# Side-chain replacements in a minibinder for ribosomal protein L7/L12

A lysine stood out at this site, placing a positive charge at one end of a largely hydrophobic helical face. The target was bacterial 50S ribosomal protein L7/L12, possibly just one domain of it, and the binder was a 72-residue helical minibinder. Nothing here was measured: structures and binding outcomes alike were computed.

Target sequence: MERDKLHLLKKVIESAENSIISAKEIIADMEGKPVKESRAIKEKAQNLSELEKDRVIEGVFDGESMIGPDNNVYPVHPNYASKSKLIPGDILKLTIDNEGSFIFKQIEPAPRKQITGELVEDNGDFRVIAEGKAYKVLLASITYYKASAGDTVVITVPEEDTENEWAAVENIIKKS

Starting binder: NNNMSPFDRAMMRFAQGLAALTRRIIRASERGIRRTRSRHNKAGFERIRTIFRQLLAFVEMVMDILRRDAAQ

Structure prediction before any mutation:
Amino acid sequence: MERDKLHLLKKVIESAENSIISAKEIIADMEGKPVKESRAIKEKAQNLSELEKDRVIEGVFDGESMIGPDNNVYPVHPNYASKSKLIPGDILKLTIDNEGSFIFKQIEPAPRKQITGELVEDNGDFRVIAEGKAYKVLLASITYYKASAGDTVVITVPEEDTENEWAAVENIIKKS
Amino acid sequence: NNNMSPFDRAMMRFAQGLAALTRRIIRASERGIRRTRSRHNKAGFERIRTIFRQLLAFVEMVMDILRRDAAQ
């Protein structure tokens, strides 16, 4: 959990650095002191053009985030991921609206299956033991269903086994 | 209430500062777009505004994630 947020912090810093570098090059061009045409300049201009053209970005859900074609990590709101039952391999579309908000929409679901398991907890780390594997689940789903260790859980997982251990919670069967 | 770890609080403060700086850059670019008579320089200001609007959107999404985690 802390490692994932450290990775996100790194991505924010890298994005800010690239933005500043691009702005300085644009300012130099406006001052009549254009940077010599080079591969680096062309790559920066292409990245800017892609960001402009791609107010719509497509990427692959990895269990918590969307991985874009630029290898950038775009965090997906946990409530959206939970309610939309996203699983690793789902193709998402990110749209940046006029107010600057990120809007995610699933555009191509990964092949998937439903299996049943038992919810377990170890120091706030929730997993569902199903068919011999321990799947990670979003805390947002556990909170929403008010689930407890020992509950029976129906989860959705990628149809083909992958090394990615994330599952979507479909339903919790609580003791009545 | 605030279930943020010390790391999450530091990250929130960083993101808030970056967002504020980014908004200032966007506003300066908007002034440049309005004031410049040069089509070349106007396009430059527009490009800068676009770059930083996208950075701001990313930073704001990060802050929203941190707030949601704290709120459960």

The starting design laid two helices along the target, with binder Asp8 and Asp69 forming salt bridges to that lysine, Lys5. It served as the current lead until a trial improved on it. Every replacement below was in the binder.

## Trial 1: Met11→Glu + Thr50→Asn + Gln54→Leu + Phe58→Ile

In this binder, these replacements sharply reduced predicted binding. Position 11 kept target Leu9 but lost Leu8, while positions 50 and 54 let go of target Glu52 and Leu51. Phe58 had reached target Leu8, Lys11, Val12, Ser15 and Pro75, whereas Ile58 only grazed Ser15. A carboxylate among leucines was plausibly costly, but no replacement could be blamed alone.

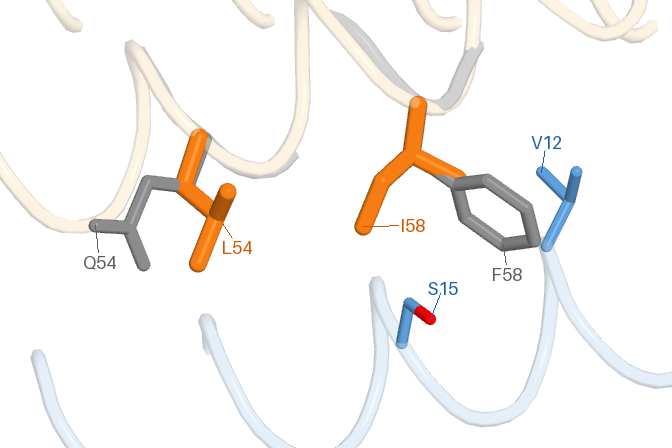
Phe58→Ile and Gln54→Leu near target Val12 and Ser15, with old side chains gray, new ones orange and target residues blue. Throughout, dashed lines are the polar contacts of just the one model drawn; the discussion ignores those that don't recur across predictions.

## Trial 2: Ile65→Leu

With Ile65→Leu, the binder's expected engagement with the target was preserved. A glancing contact with target His77 gave way to an equally faint one with Leu8, and binder Ala57 lost target Phe102. Neither isomer seemed to contribute much, and isoleucine stayed.

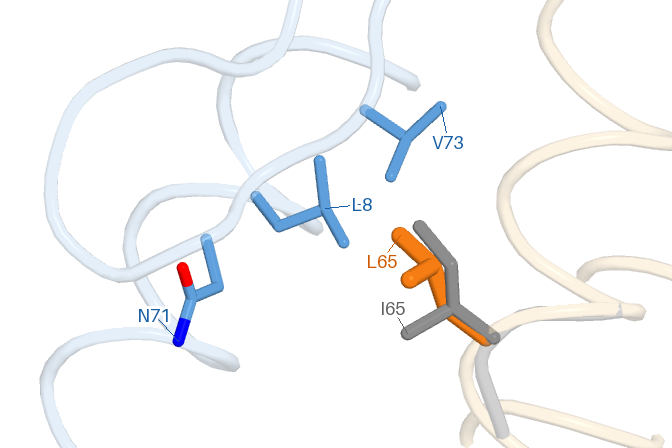
Ile65→Leu with target Leu8, Asn71 and Val73.

## Trial 3: Val62→Met

Modelled binding under Val62→Met was about the same. The longer methionine kept target Leu8 and Val12 and added Leu9, but binder Phe7 came off target Lys5. The gain and loss may have cancelled, and valine was retained.

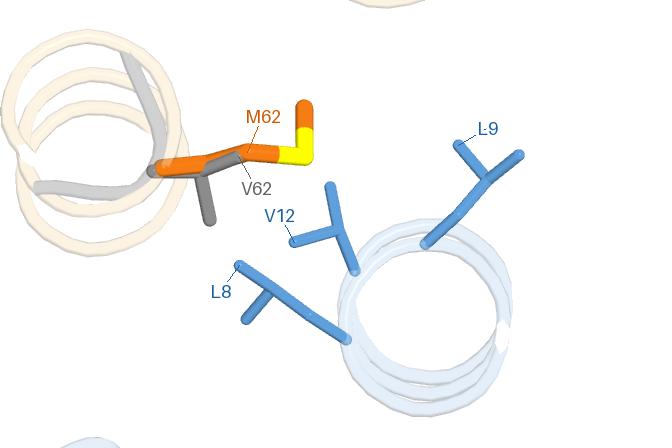
Val62→Met beside target Leu8, Leu9 and Val12.

## Trial 4: Phe14→Met + Phe52→Leu + Leu55→Gln + Arg68→Met

What this set did to predicted binding was weaken it drastically. Phe14 had rested on target Leu9 and Ile13, Phe52 on Ser19, Ile20 and Ala23, and Leu55 on Ser15 and Ala16, while Arg68 had only brushed His77. The variant could not be placed reliably, so its contacts were unknown. Removing two rings and making a leucine polar probably cost too much hydrophobic surface.

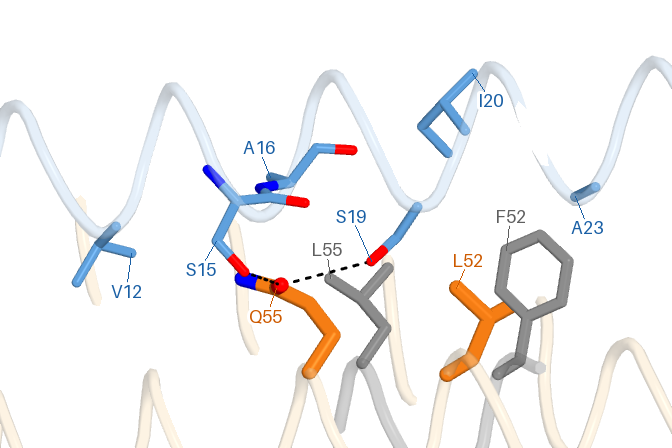
Leu55→Gln and Phe52→Leu with target Val12, Ser15, Ala16, Ser19, Ile20 and Ala23.

## Trial 5: Phe14→His

It seemed that Phe14→His left predicted affinity far lower. Histidine made no lasting contact where phenylalanine had covered target Leu9 and Ile13. The binder also shifted, and its Phe7 lost target Leu6. This aliphatic patch apparently needed a large nonpolar partner, which a smaller, polar ring could not supply.

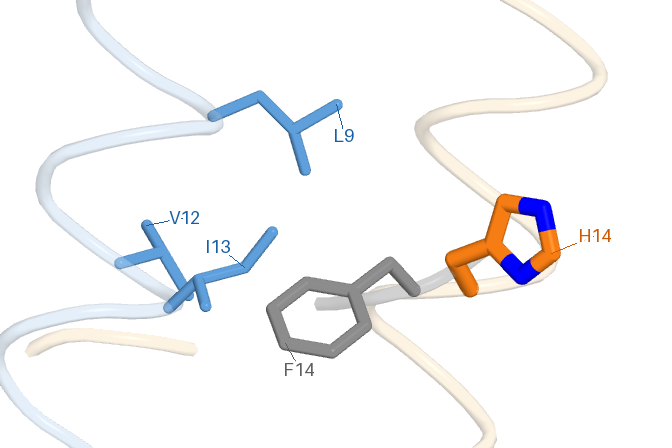
Phe14→His near target Leu9, Val12 and Ile13.

## Trial 6: Phe58→Ile

On its own, Phe58→Ile did not appreciably alter predicted binding. Isoleucine gave up the ring's broad footprint around target Val12 and settled against Phe102. The ring was therefore dispensable, and this replacement alone did not account for trial 1. The current lead was unchanged.

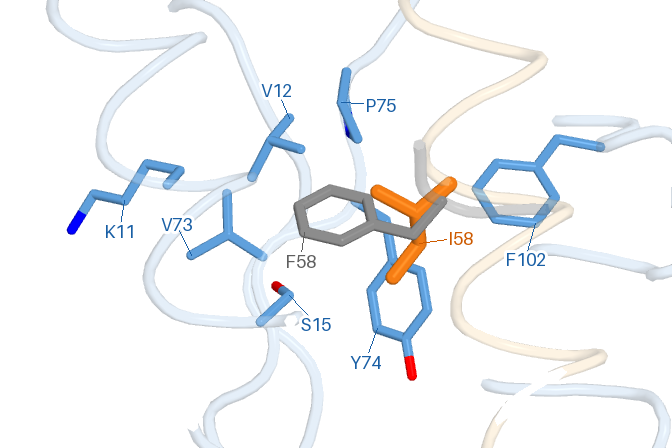
Phe58→Ile among target Lys11, Val12, Ser15, Val73, Tyr74, Pro75 and Phe102.

## Trial 7: Phe58→Leu

When the binder took on Phe58→Leu, its predicted engagement was enhanced. Of the phenylalanine's partners, leucine kept only target Val12, and the binder moved. Fewer contacts could not explain a gain; perhaps leucine's shape allowed a better seating than either the ring or β-branched isoleucine. This became the current lead.

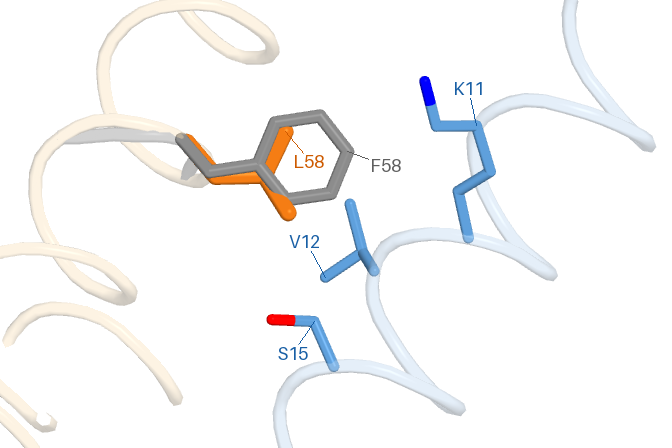
Phe58→Leu beside target Lys11, Val12 and Ser15.

## Trial 8: Gly17→Pro + Leu58→His + Val62→Leu + Asp69→Asn

Computed binding under these replacements was severely impaired. His58 merely skimmed target Val12 and Ser15, and neutral Asn69 forfeited the salt bridge to target Lys5. Leu62 kept valine's partners. Position 17 had no steady contact either way, though proline may have distorted the first helix. The pose changed, with binder Met11 losing target Leu8 and binder Leu66 losing Lys5. These effects could not be separated.

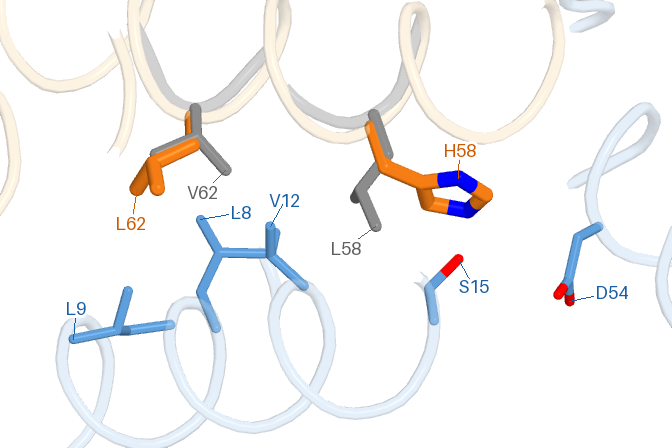
Leu58→His and Val62→Leu with target Leu8, Leu9, Val12, Ser15 and Asp54.

## Trial 9: Ile51→Thr

What Ile51→Thr did to modelled binding was strengthen it. Both side chains lay against target Ser19, but the binder repositioned. Its Arg39 reached target Phe126 and hydrogen-bonded to the Ala147 backbone, and its Lys42 met target Leu139, although its Val62 lost Leu8. A smaller, polar residue beside the serine may have permitted this new seating. The variant became the current lead.

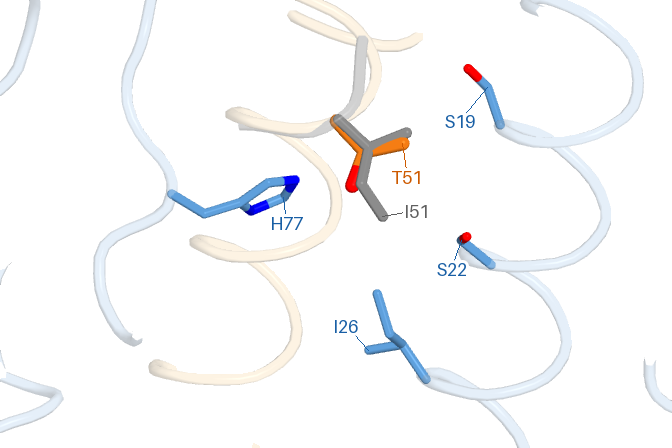
Ile51→Thr near target Ser19, Ser22, Ile26 and His77.

## Trial 10: Asp8→Ala

Asp8→Ala appeared to leave predicted affinity where it was. Alanine still touched target Lys5 but could not form the salt bridge. That ion pair seemed expendable, perhaps because binder Asp69 also served the lysine. Aspartate stayed.

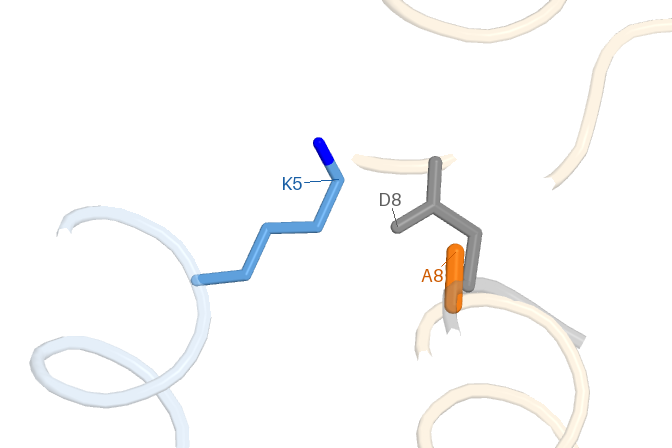
Asp8→Ala next to target Lys5.

## Trial 11: Arg53→Asn

In this binder, Arg53→Asn reduced predicted binding. Both residues lay against target Pro75, so the contacts did not explain the drop. Asparagine's shorter reach, missing charge or poorer helix propensity might have mattered. Arginine was kept.

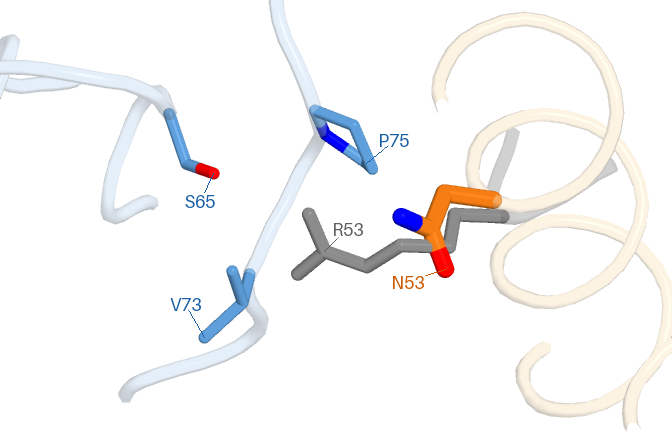
Arg53→Asn with target Ser65, Val73 and Pro75.

## Trial 12: Met11→Leu + Asn41→Thr + Glu46→Lys + Phe52→Met

With this combination, expected engagement was greatly impaired. Position 11 lost target Lys5 and Leu8, position 52 lost Ile20 and Ala23, and Thr41 loosened against Met30. Lys46 traded target Leu139 for a salt bridge to Asp125, and binder Leu55 picked up target Ser19. The thinner packing along the target helix probably outweighed those gains, though no replacement was isolated.

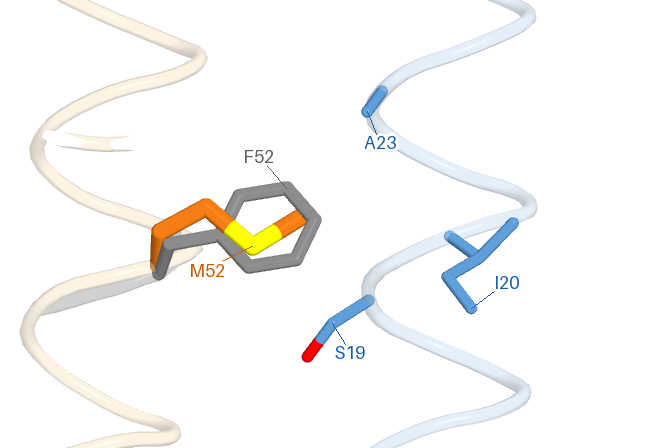
Phe52→Met against target Ser19, Ile20 and Ala23.

## Trial 13: Arg39→Leu + Lys42→Arg + Glu46→Gln + Arg47→Glu

Predicted binding under this set was improved. Arg47 had leaned on target Ile26, whereas Glu47 lay along His77, Pro78 and Asn79, hydrogen-bonding to the histidine and to the asparagine's side chain and backbone. Leu39 surrendered a salt bridge to target Glu121 and the Ala147 hydrogen bond, but kept Phe126 and added Leu139. Arg42 and Gln46 both stayed on Leu139, with Arg42 also bonding to the target's Gly124 backbone.

Elsewhere, binder Thr50 gained target Pro75 and Val76, while binder Leu18 lost Ala16. A carboxylate among hydrogen-bond donors and a leucine on a nonpolar patch both made chemical sense, but the credit belonged to the group. It became the current lead.

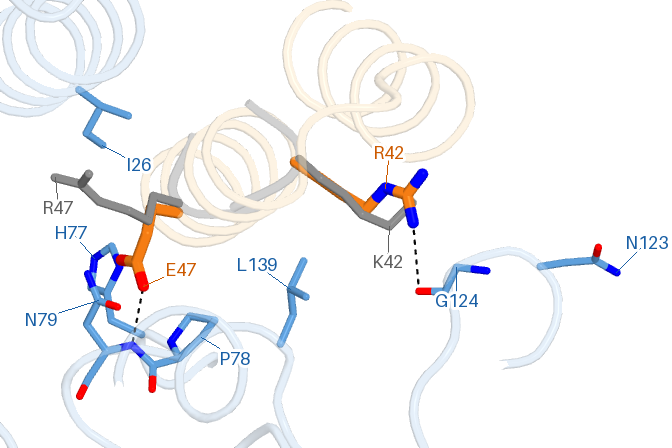
Arg47→Glu and Lys42→Arg with target Ile26, His77, Pro78, Asn79, Asn123, Gly124 and Leu139.

## Trial 14: Leu39→Ala + Gln46→Glu + Thr51→Ile + Val59→Ile

What these replacements did to computed binding was weaken it. Ala39 lost target Phe126 and scarcely reached Leu139 and Thr143, while positions 46, 51 and 59 kept their partners. Binder Glu47 lost target Pro78 and its hydrogen bond to His77, and binder Phe7 lost Lys5, though binder Arg42 and Ile48 gained packing on target Gly124 and Ile27. Shrinking position 39 and undoing trial 9 were both plausible causes.

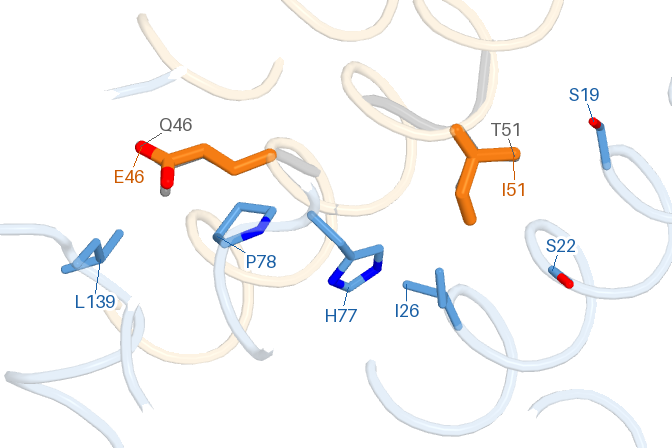
Thr51→Ile and Gln46→Glu with target Ser19, Ser22, Ile26, His77, Pro78 and Leu139.

## Trial 15: Leu66→Ile

It seemed that Leu66→Ile left predicted affinity essentially unchanged. Leucine had rested on target Lys5, and isoleucine found no stable partner, suggesting that this contact mattered little. Leucine remained.

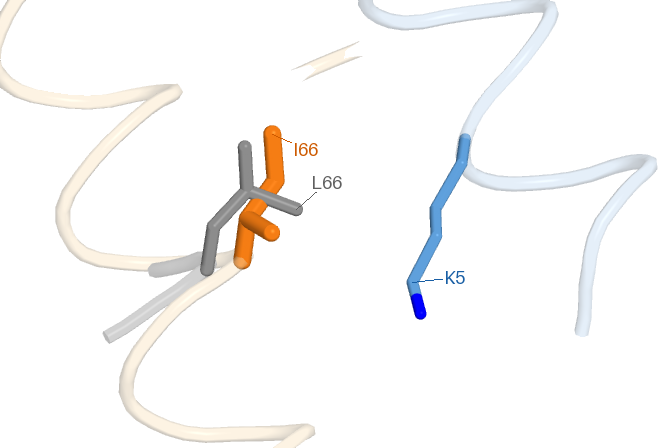
Leu66→Ile near target Lys5.

## Trial 16: Asn41→Val

In this binder, Asn41→Val made no real difference to predicted binding. Polar asparagine and nonpolar valine both sat against target Met30, so extra hydrophobicity apparently bought nothing there. Asparagine stayed.

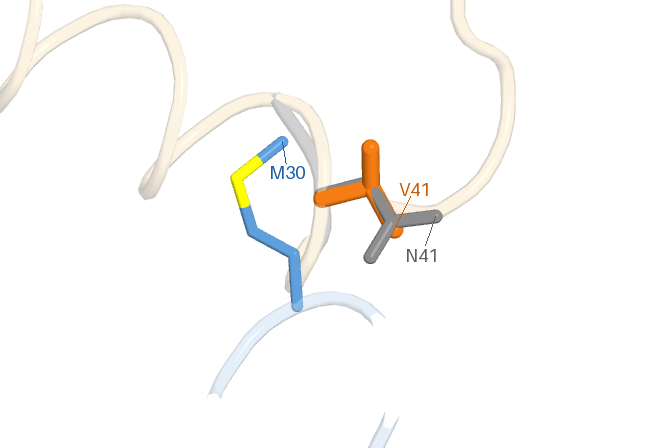
Asn41→Val beside target Met30.

## The resulting design

The best design came from trial 13 and carried Arg39→Leu + Lys42→Arg + Glu46→Gln + Arg47→Glu + Ile51→Thr + Phe58→Leu. Its interface was modelled confidently, and its predicted binding was far better than the starting binder's.

Final binder: NNNMSPFDRAMMRFAQGLAALTRRIIRASERGIRRTRSLHNRAGFQEIRTTFRQLLALVEMVMDILRRDAAQ

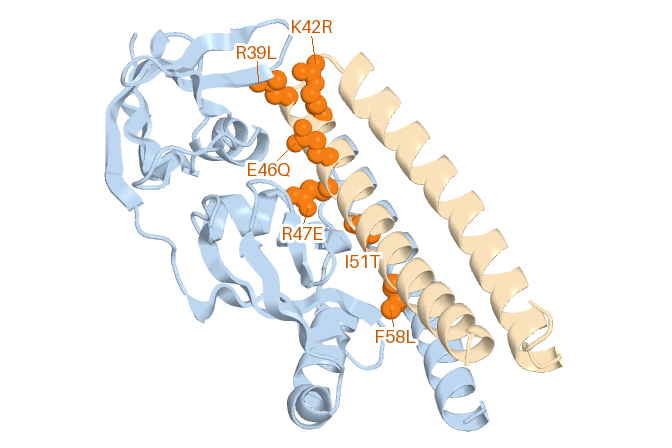
The whole final complex, with the target pale blue, the binder pale orange and side chains that differ from the start as orange spheres.

## What this target wants

The predictions favored nonpolar cover along the target helix from Leu8 to Ala23. The clearest case was binder Phe14 on target Leu9 and Ile13. Binder Met11, Phe52 and Leu55 also looked worth keeping, though they were only replaced in groups. More bulk was not always preferred: leucine did best at binder position 58, by target Val12, and threonine beat isoleucine at 51, by target Ser19.

Beyond that helix, the models favored binder Arg53 over asparagine at target Pro75. As a package, they also favored binder Glu47 hydrogen-bonding to the target's His77–Asn79 stretch, with Leu39, Arg42 and Gln46 around target Leu139. Binder positions 8, 41, 62, 65 and 66 tolerated the single replacements tried.

The predictions argued against polar or charged residues on the hydrophobic face, and probably against proline within a helix. They also discouraged trading broad packing for a salt bridge, or judging a side chain only by how much it touched.